# Designing a nanobody against RhaS

The target is the HTH-type transcriptional activator RhaS from Gammaproteobacteria.

Target sequence: MLEVVRHIAGEELISAVQEVLSCDKLREALDVSVVAIDLDPTLPEALKLALELMHNNIEEPVDVGEISRYVGISKRHLERLFCRHVKATPPRYYMELRLTRARQLLQQANKSLTEVSVACGFKTLSHFHRCFRQLFGMGPREFRESNRYTA

Starting nanobody, numbered sequentially along the chain: QVQLVESGGGLVQAGGSLRLSCAASGRTSATGPAGWFRQAPGKEREIVGAIWGIFGSTYYADSVRGRVTISRDYAQNTVYLQMNSLKPEDTAVYYCAASRDYGGAPMTNEDDVDYWGQGTQVTVSS

The predicted pose of the binder on its target:
């Protein structure tokens, strides 16, 4: 994203985009990181398809084995692609993607904690709470009531 | 094993900007918790900000919020601290910090830190 924006619009627009992207909520690195990966034309086609499948299936997560079959490569090969290009395993990437979406939803007033967990593909609220706390250092309710991570 | 090397410190006038870099070597996670602390003369070392996770979640201390940005170059295993609108109160030794905890809680206090850099001096003149 950033490199493409520099190509199109020049340095002053790049500075403005960087400032907006540094806003904690709007720049939550989900959009920047995900867009940067999607804009890399050198990514293997199988990896691009796997990322698209994950991003389009947050409420109903697809098993990594099914993802590898859909994109036409072995699970081991998919894991190597993720290691090389994403620097994380497919399950870790997918979990963090879903939890990052959950964080965004928690900032909206229209969903209960249970509704957020379901929207992000968690089968139990307790599992959602545990994973969320592991990634963000606090529980989902605490996060919703806190401004520590808006900086 | 793991080494963190800061660069980019120096003397800058109030209102100016400075960008610190922290290059990591050794077995570190490119997405693991990282961040910056600072220690002003006569004060305890305090967090400036942290970055963690695959998607680059960030945290900033109240004293610098709105004036600093932490970013990463995952390919070069380098973490940056961009500081703008610098004040004399920002004068301190700035330390790069990292944790082995590659997907867990953010690194927001010294107890979470596993690796420290040597520090780089930032001096903001009035």
């Amino acid at each position: 994203m950033l490199e493409v924006v520099r190509h199109i619009a020049g340095e002053e627009l790049i500075s403005a985009v960087q400032e907006v992207l540094s806003c904690d909520k709007l720049r939550e690195a989900l959009d920047v990181s995900v867009v940067a990966i999607d804009l890399d034309p050198t990514l293997p086609e199988a990896l691009k398809l796997a990322l698209e499948l994950m991003h389009n299936n947050i409420e109903e997560p697809v098993d990594v084995g099914e993802i590898s079959r859909y994109v036409g490569i072995s699970k081991r090969h998919l894991e190597r692609l993720f290691c090389r290009h994403v620097k994380a395993t497919p399950p870790r990437y997918y979990m963090e993607l879903r939890l990052t979406r959950a964080r965004q939803l928690l900032q909206q007033a229209n969903k209960s904690l249970t509704e957020v967990s379901v929207a992000c593909g968690f089968k139990t609220l307790s599992h959602f709470h545990r994973c969320f706390r592991q990634l963000f250092g606090m529980g989902p309710r605490e996060f919703r009531e806190s401004n520590r991570y808006t900086a | 094993q793991v080494q963190l090397v800061e660069s980019g410190g120096g003397l800058v006038q109030a209102g100016g900007s400075l960008r610190l870099s922290c290059a990591a070597s050794g077995r570190t996670s490119a997405t693991g918790p990282a961040g910056w602390f600072r220690q002003a003369p006569g004060k305890e070392r305090e967090i400036v900000g942290a970055i963690w996770g695959i998607f680059g979640s960030t945290y900033y201390a109240d004293s610098v919020r709105g004036r600093v940005t932490i970013s990463r170059d995952y390919a070069q295993n380098t973490v940056y601290l961009q500081m703008n609108s610098l004040k004399p109160e920002d004068t301190a030794v700035y330390y790069c910090a990292a944790s082995r905890d590659y997907g867990g809680a953010p690194m927001t206090n010294e107890d979470d830190v596993d690796y420290w850099g040597q520090g780089t001096q930032v001096t903001v003149s009035s």

All structures and binding effects here are computed predictions, with no experimental measurement behind them.

## Step 1: W52Q+I54D

W52Q+I54D gives a far poorer predicted binder than the starting design, our first baseline. In the nanobody's CDR2, W52 hydrogen-bonds to the backbone of target L135 and rests on F136. Binder I54 lies against target A88, R92, Y93 and E96, and its backbone hydrogen-bonds to E96. The variant cannot be placed reliably. Losing two hydrophobic side chains and putting a negative charge near E96 are both plausible causes.

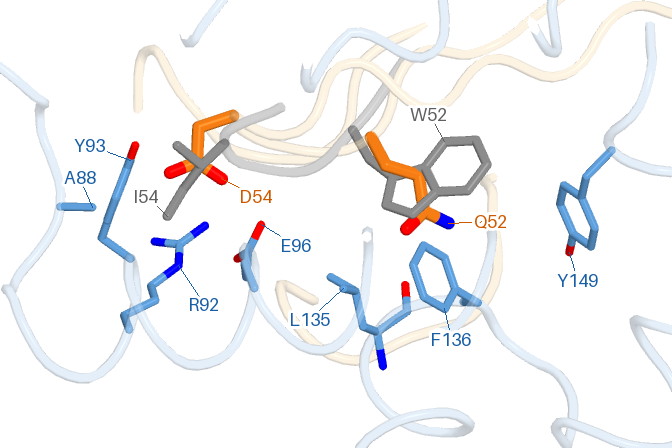
W52Q+I54D laid onto the earlier pose near target Y93, E96, L135 and F136, with old side chains gray, new ones orange and target residues blue. In every panel, a dashed line is a polar contact in that particular model; a bond that most other predictions lack is treated as absent in the text.

## Step 2: G56P+T58P

G56P+T58P comes out far behind in the prediction. These CDR2 positions contribute little directly: G56 has no consistent contact, and T58 only grazes target Y149. Yet the variant has no dependable pose. Proline restricts the backbone and removes its NH donor, so the pair may distort the loop.

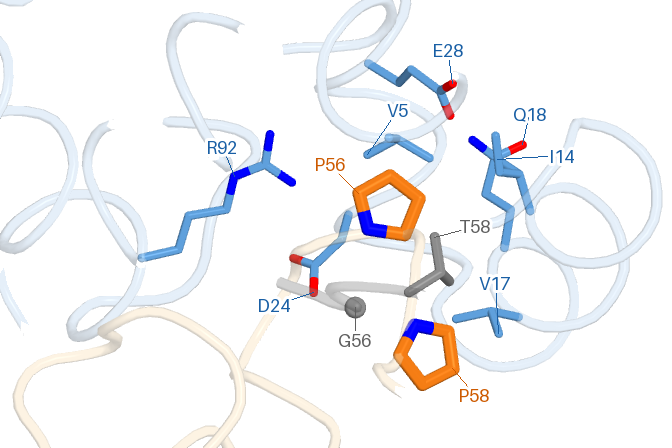
G56P+T58P, with target residues including I14, V17, Q18 and D24.

## Step 3: I54M+G56I

With I54M+G56I, the nanobody is a poorer predicted binder, and its placement is uncertain. A longer, flexible methionine replaces the isoleucine beside target Y93 and E96, while position 56 gains a branched side chain. Either could disturb the fit of CDR2.

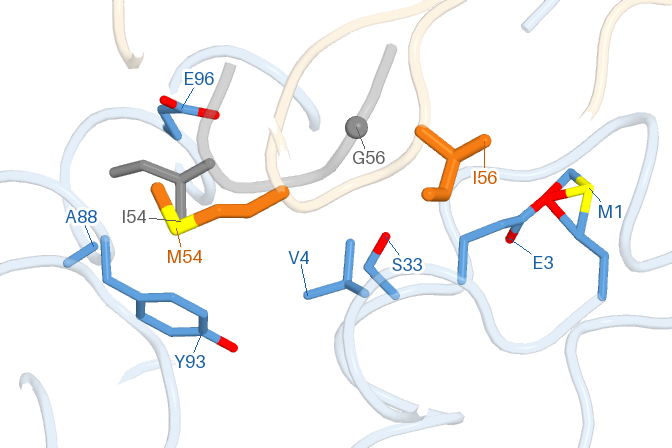
I54M+G56I, with target residues including S33, A88, Y93 and E96.

## Step 4: I54N+F55M

The prediction puts I54N+F55M far behind the baseline. Binder F55 normally sits against target L30, Y93, E96 and L97, a largely nonpolar surface suited to its ring. No convincing pose emerges, perhaps because removing that ring and making position 54 polar strips away too much hydrophobic contact.

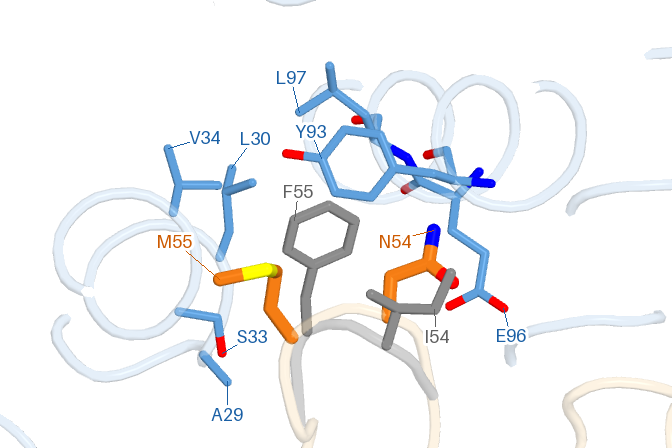
I54N+F55M laid onto the earlier pose near target L30, Y93, E96 and L97.

## Step 5: T58S+G103D

T58S+G103D comes out about level in the prediction, so the baseline stays. The pose shifts, but both positions remain peripheral. Binder S58 brushes target Y149 and now T150, while D103 in CDR3 skims target R92 and Q134 as the glycine did. The new acid forms no salt bridge with R92.

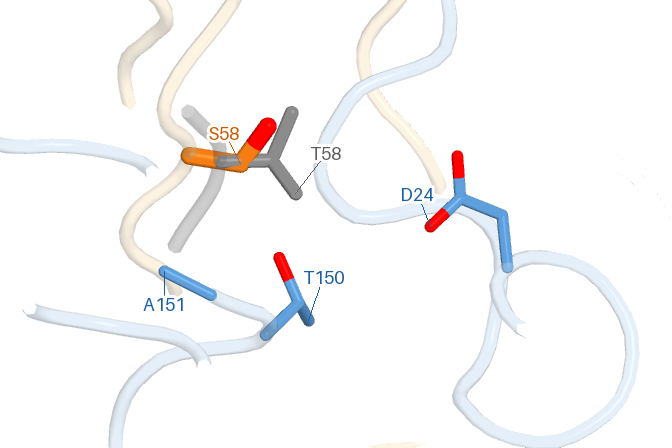
T58S, with target D24, T150 and A151.

## Step 6: S57F+G104M

S57F+G104M is a better predicted binder and becomes the baseline. Binder S57 made a hydrogen bond to target R103. In a shifted pose, F57 instead nestles against target T100, R103, L135 and F136, where a ring can cover nonpolar surface. M104 in CDR3, like the glycine, has only slight contact with target Q134 and L135. The contacts point toward F57, though the mutations are not tested separately.

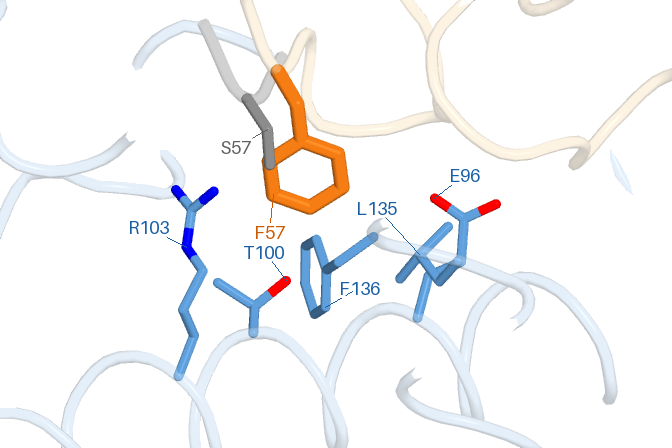
S57F, with target T100, R103, L135 and F136.

## Step 7: F57Y

F57Y comes out ahead in the prediction and is carried forward. The pose adjusts, and the ring keeps its contact with target L135 and F136 while the residue gains hydrogen bonds to target E96 and T100. In this pose, tyrosine's hydroxyl appears to suit the polar edge of a hydrophobic patch.

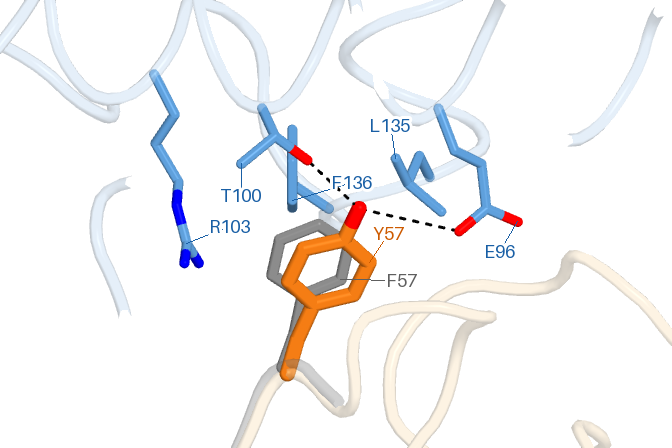
F57Y, with target E96, T100, L135 and F136.

## Step 8: Y102T+A105R

Y102T+A105R makes a poorer predicted binder. In CDR3, position 102 only grazes target R92 with either side chain. Binder A105, however, had a backbone-to-backbone hydrogen bond with target Q134, whereas R105 lies against target R6 in an altered pose. Losing that bond and pairing two positive charges may explain the decline, although T102 could contribute.

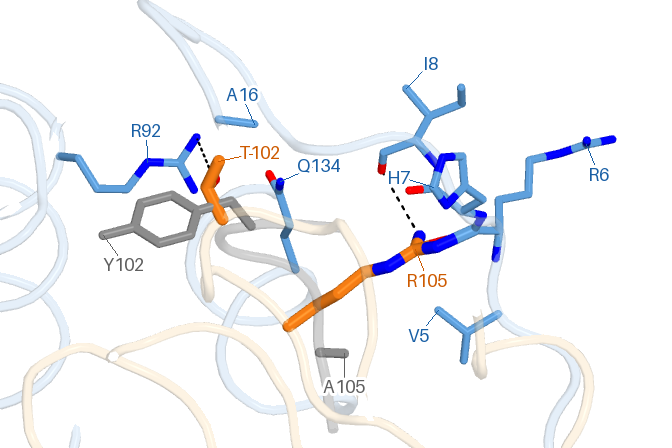
Y102T+A105R, with the old binder laid onto the new pose near target R6, R92 and Q134.

## Step 9: G53W

G53W alone falls far behind in the prediction, leaving no trustworthy pose. Binder G53 lightly touches target R92 and E96 from between two contacting residues, W52 and I54. There is probably no room for tryptophan, or the loop may need glycine's backbone freedom.

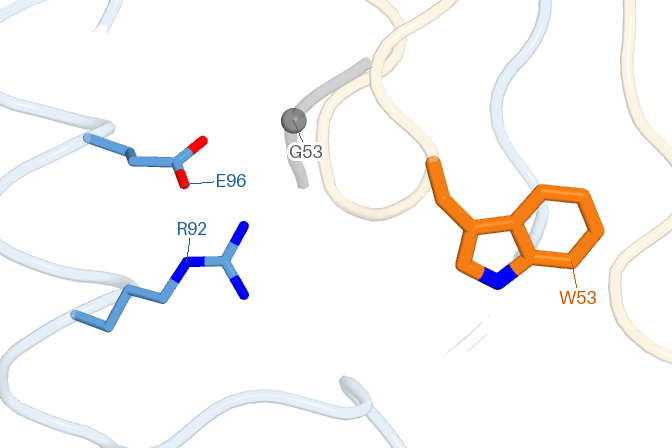
G53W laid onto the earlier pose near target R92 and E96.

## Step 10: I54V+P106K

I54V+P106K yields a better predicted binder, which takes over as the baseline. The smaller V54 gives up packing against target A88 and R92 but keeps Y93, E96 and the backbone hydrogen bond to E96. It also gains a backbone-to-backbone bond with target V35. In CDR3, P106 had been brushing target L135, F136 and G137, while K106 has no lasting contact.

The pose shifts, and bonds appear elsewhere: binder T31 reaches the backbone of target K87, and the backbone of binder M104 pairs with those of target Q134 and L135. The gain plausibly comes from this reseating, which either mutation could enable.

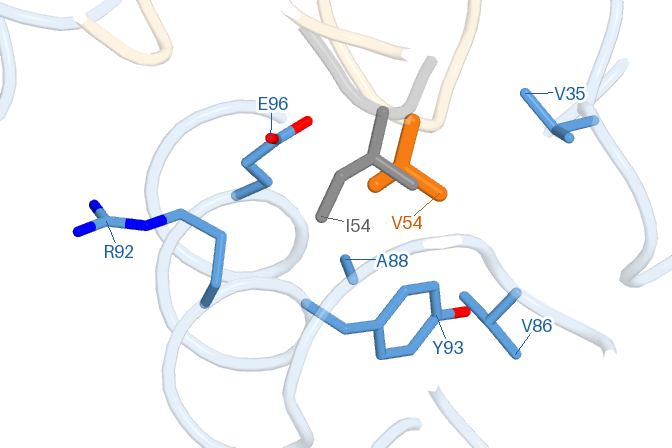
I54V, with target V35, A88, R92, Y93 and E96.

## Step 11: Y57R+Y102V

A far poorer predicted binder results from Y57R+Y102V. In the baseline, binder Y57 hydrogen-bonds to target T100 and covers L135 and F136, while binder Y102 now lies against target R92, Q134 and L135. The variant has no reliable placement. Removing both rings likely costs packing, and R57 may also be repelled by target R103.

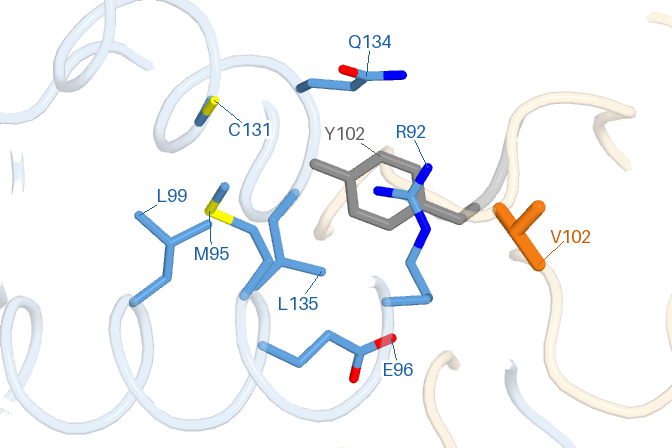
Y102V laid onto the earlier pose near target R92, Q134 and L135.

## Step 12: T31I+F55L

T31I+F55L lands far behind in the prediction. In CDR1, T31 touches target K87 and hydrogen-bonds to its backbone, but I31 lacks a hydroxyl and loses contact. Binder F55 covered target V32, Y93, E96 and L97. In the shifted pose, L55 meets target V34, E96 and T100, with a backbone bond to E96. That bond apparently cannot offset the combined losses at K87, Y93 and L97.

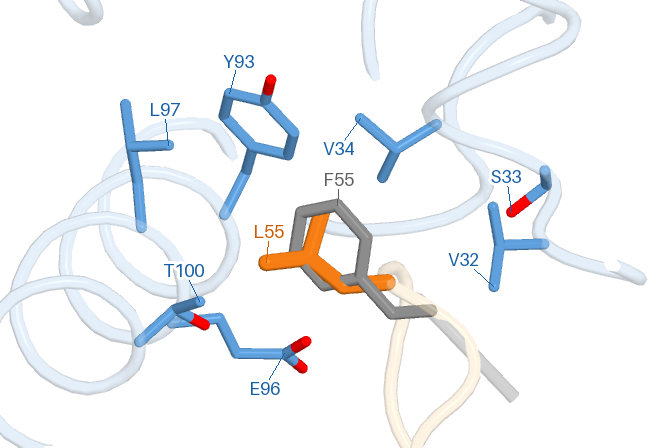
F55L, with target V32, V34, Y93, E96, L97 and T100.

## Step 13: Y57F

Y57F is neither a better nor a poorer predicted binder, and the baseline keeps tyrosine. F57 loses the hydrogen bond to target T100, retains L135 and F136, and adds contact with R103. Why does the hydroxyl matter less than in step 7? Y57 no longer bonds to target E96 in this baseline, so there may be less to lose.

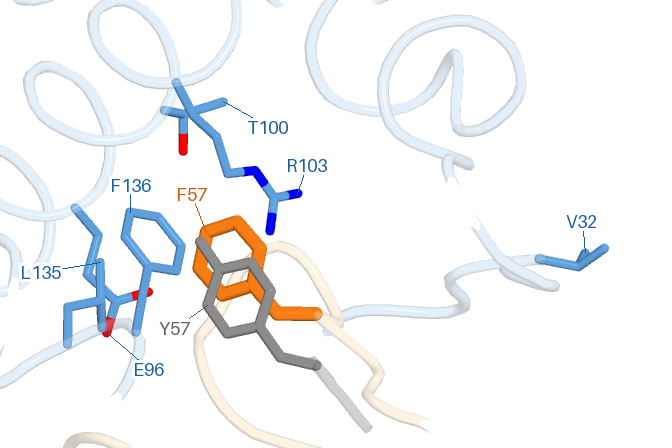
Y57F, with target T100, R103, L135 and F136.

## Step 14: Y102W

Y102W roughly ties with the baseline in the prediction and is not kept. The larger ring preserves contact with target R92, Q134 and L135 and extends to M95 and E96. The site seems to accept either aromatic, but the extra contact brings no evident gain.

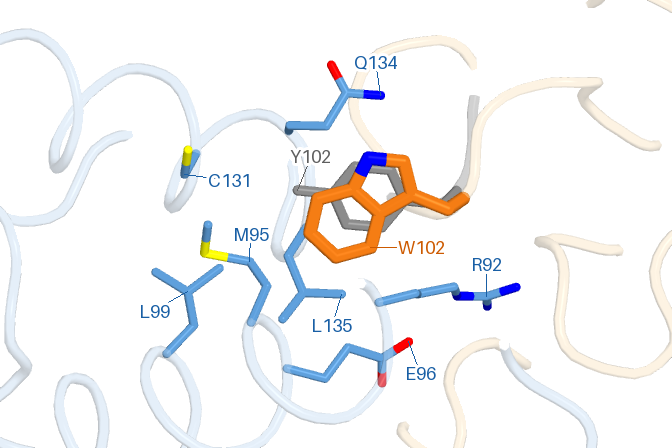
Y102W, with target R92, M95, E96, Q134 and L135.

## Step 15: A30R

A30R comes out behind in the prediction. In CDR1, A30 scarcely reaches target K87, whereas R30 presses against it. Bringing two positive side chains together probably costs more than the added contact returns.

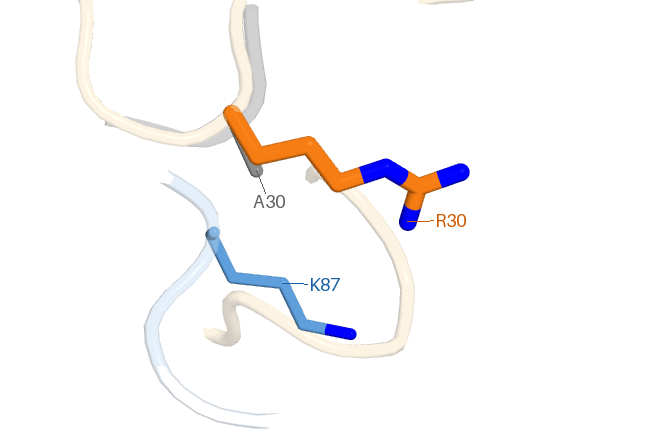
A30R, with target K87.

## The final design

The best design is the one from step 10, carrying I54V+S57Y+G104M+P106K. It is a far better predicted binder than the start, and its interface is modelled with confidence.

Final sequence: QVQLVESGGGLVQAGGSLRLSCAASGRTSATGPAGWFRQAPGKEREIVGAIWGVFGYTYYADSVRGRVTISRDYAQNTVYLQMNSLKPEDTAVYYCAASRDYGMAKMTNEDDVDYWGQGTQVTVSS

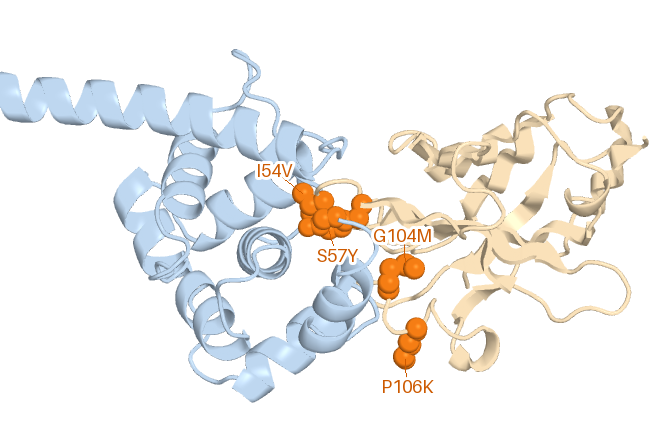
The final complex, with the target pale blue, the binder pale orange and side chains that differ from the start as orange spheres.

## What the predictions favor against RhaS

CDR2 carries much of the predicted interface. The favored design has a small hydrophobic valine at 54 and a phenylalanine at 55 against target Y93 and E96, with F55 also covering V32 and L97. Aromatics at binder 52 and 57 meet target L135 and F136, and either tyrosine or phenylalanine serves at 57 in the final pose. In CDR3, position 102 accommodates tyrosine or tryptophan beside target R92, Q134 and L135.

Backbone hydrogen bonds complete the fit: binder V54 with target V35, and binder M104 and A105 with target Q134, with M104 also reaching L135. Threonine at binder 31 supplies a bond to the backbone of target K87.

The predictions disfavor bulk at binder 53 and a positive charge at 30. With less certainty, since these mutations come in pairs, they also argue against prolines at 56 and 58, polar residues at 54, arginine at 57 or 105, and removing the interface's aromatic rings.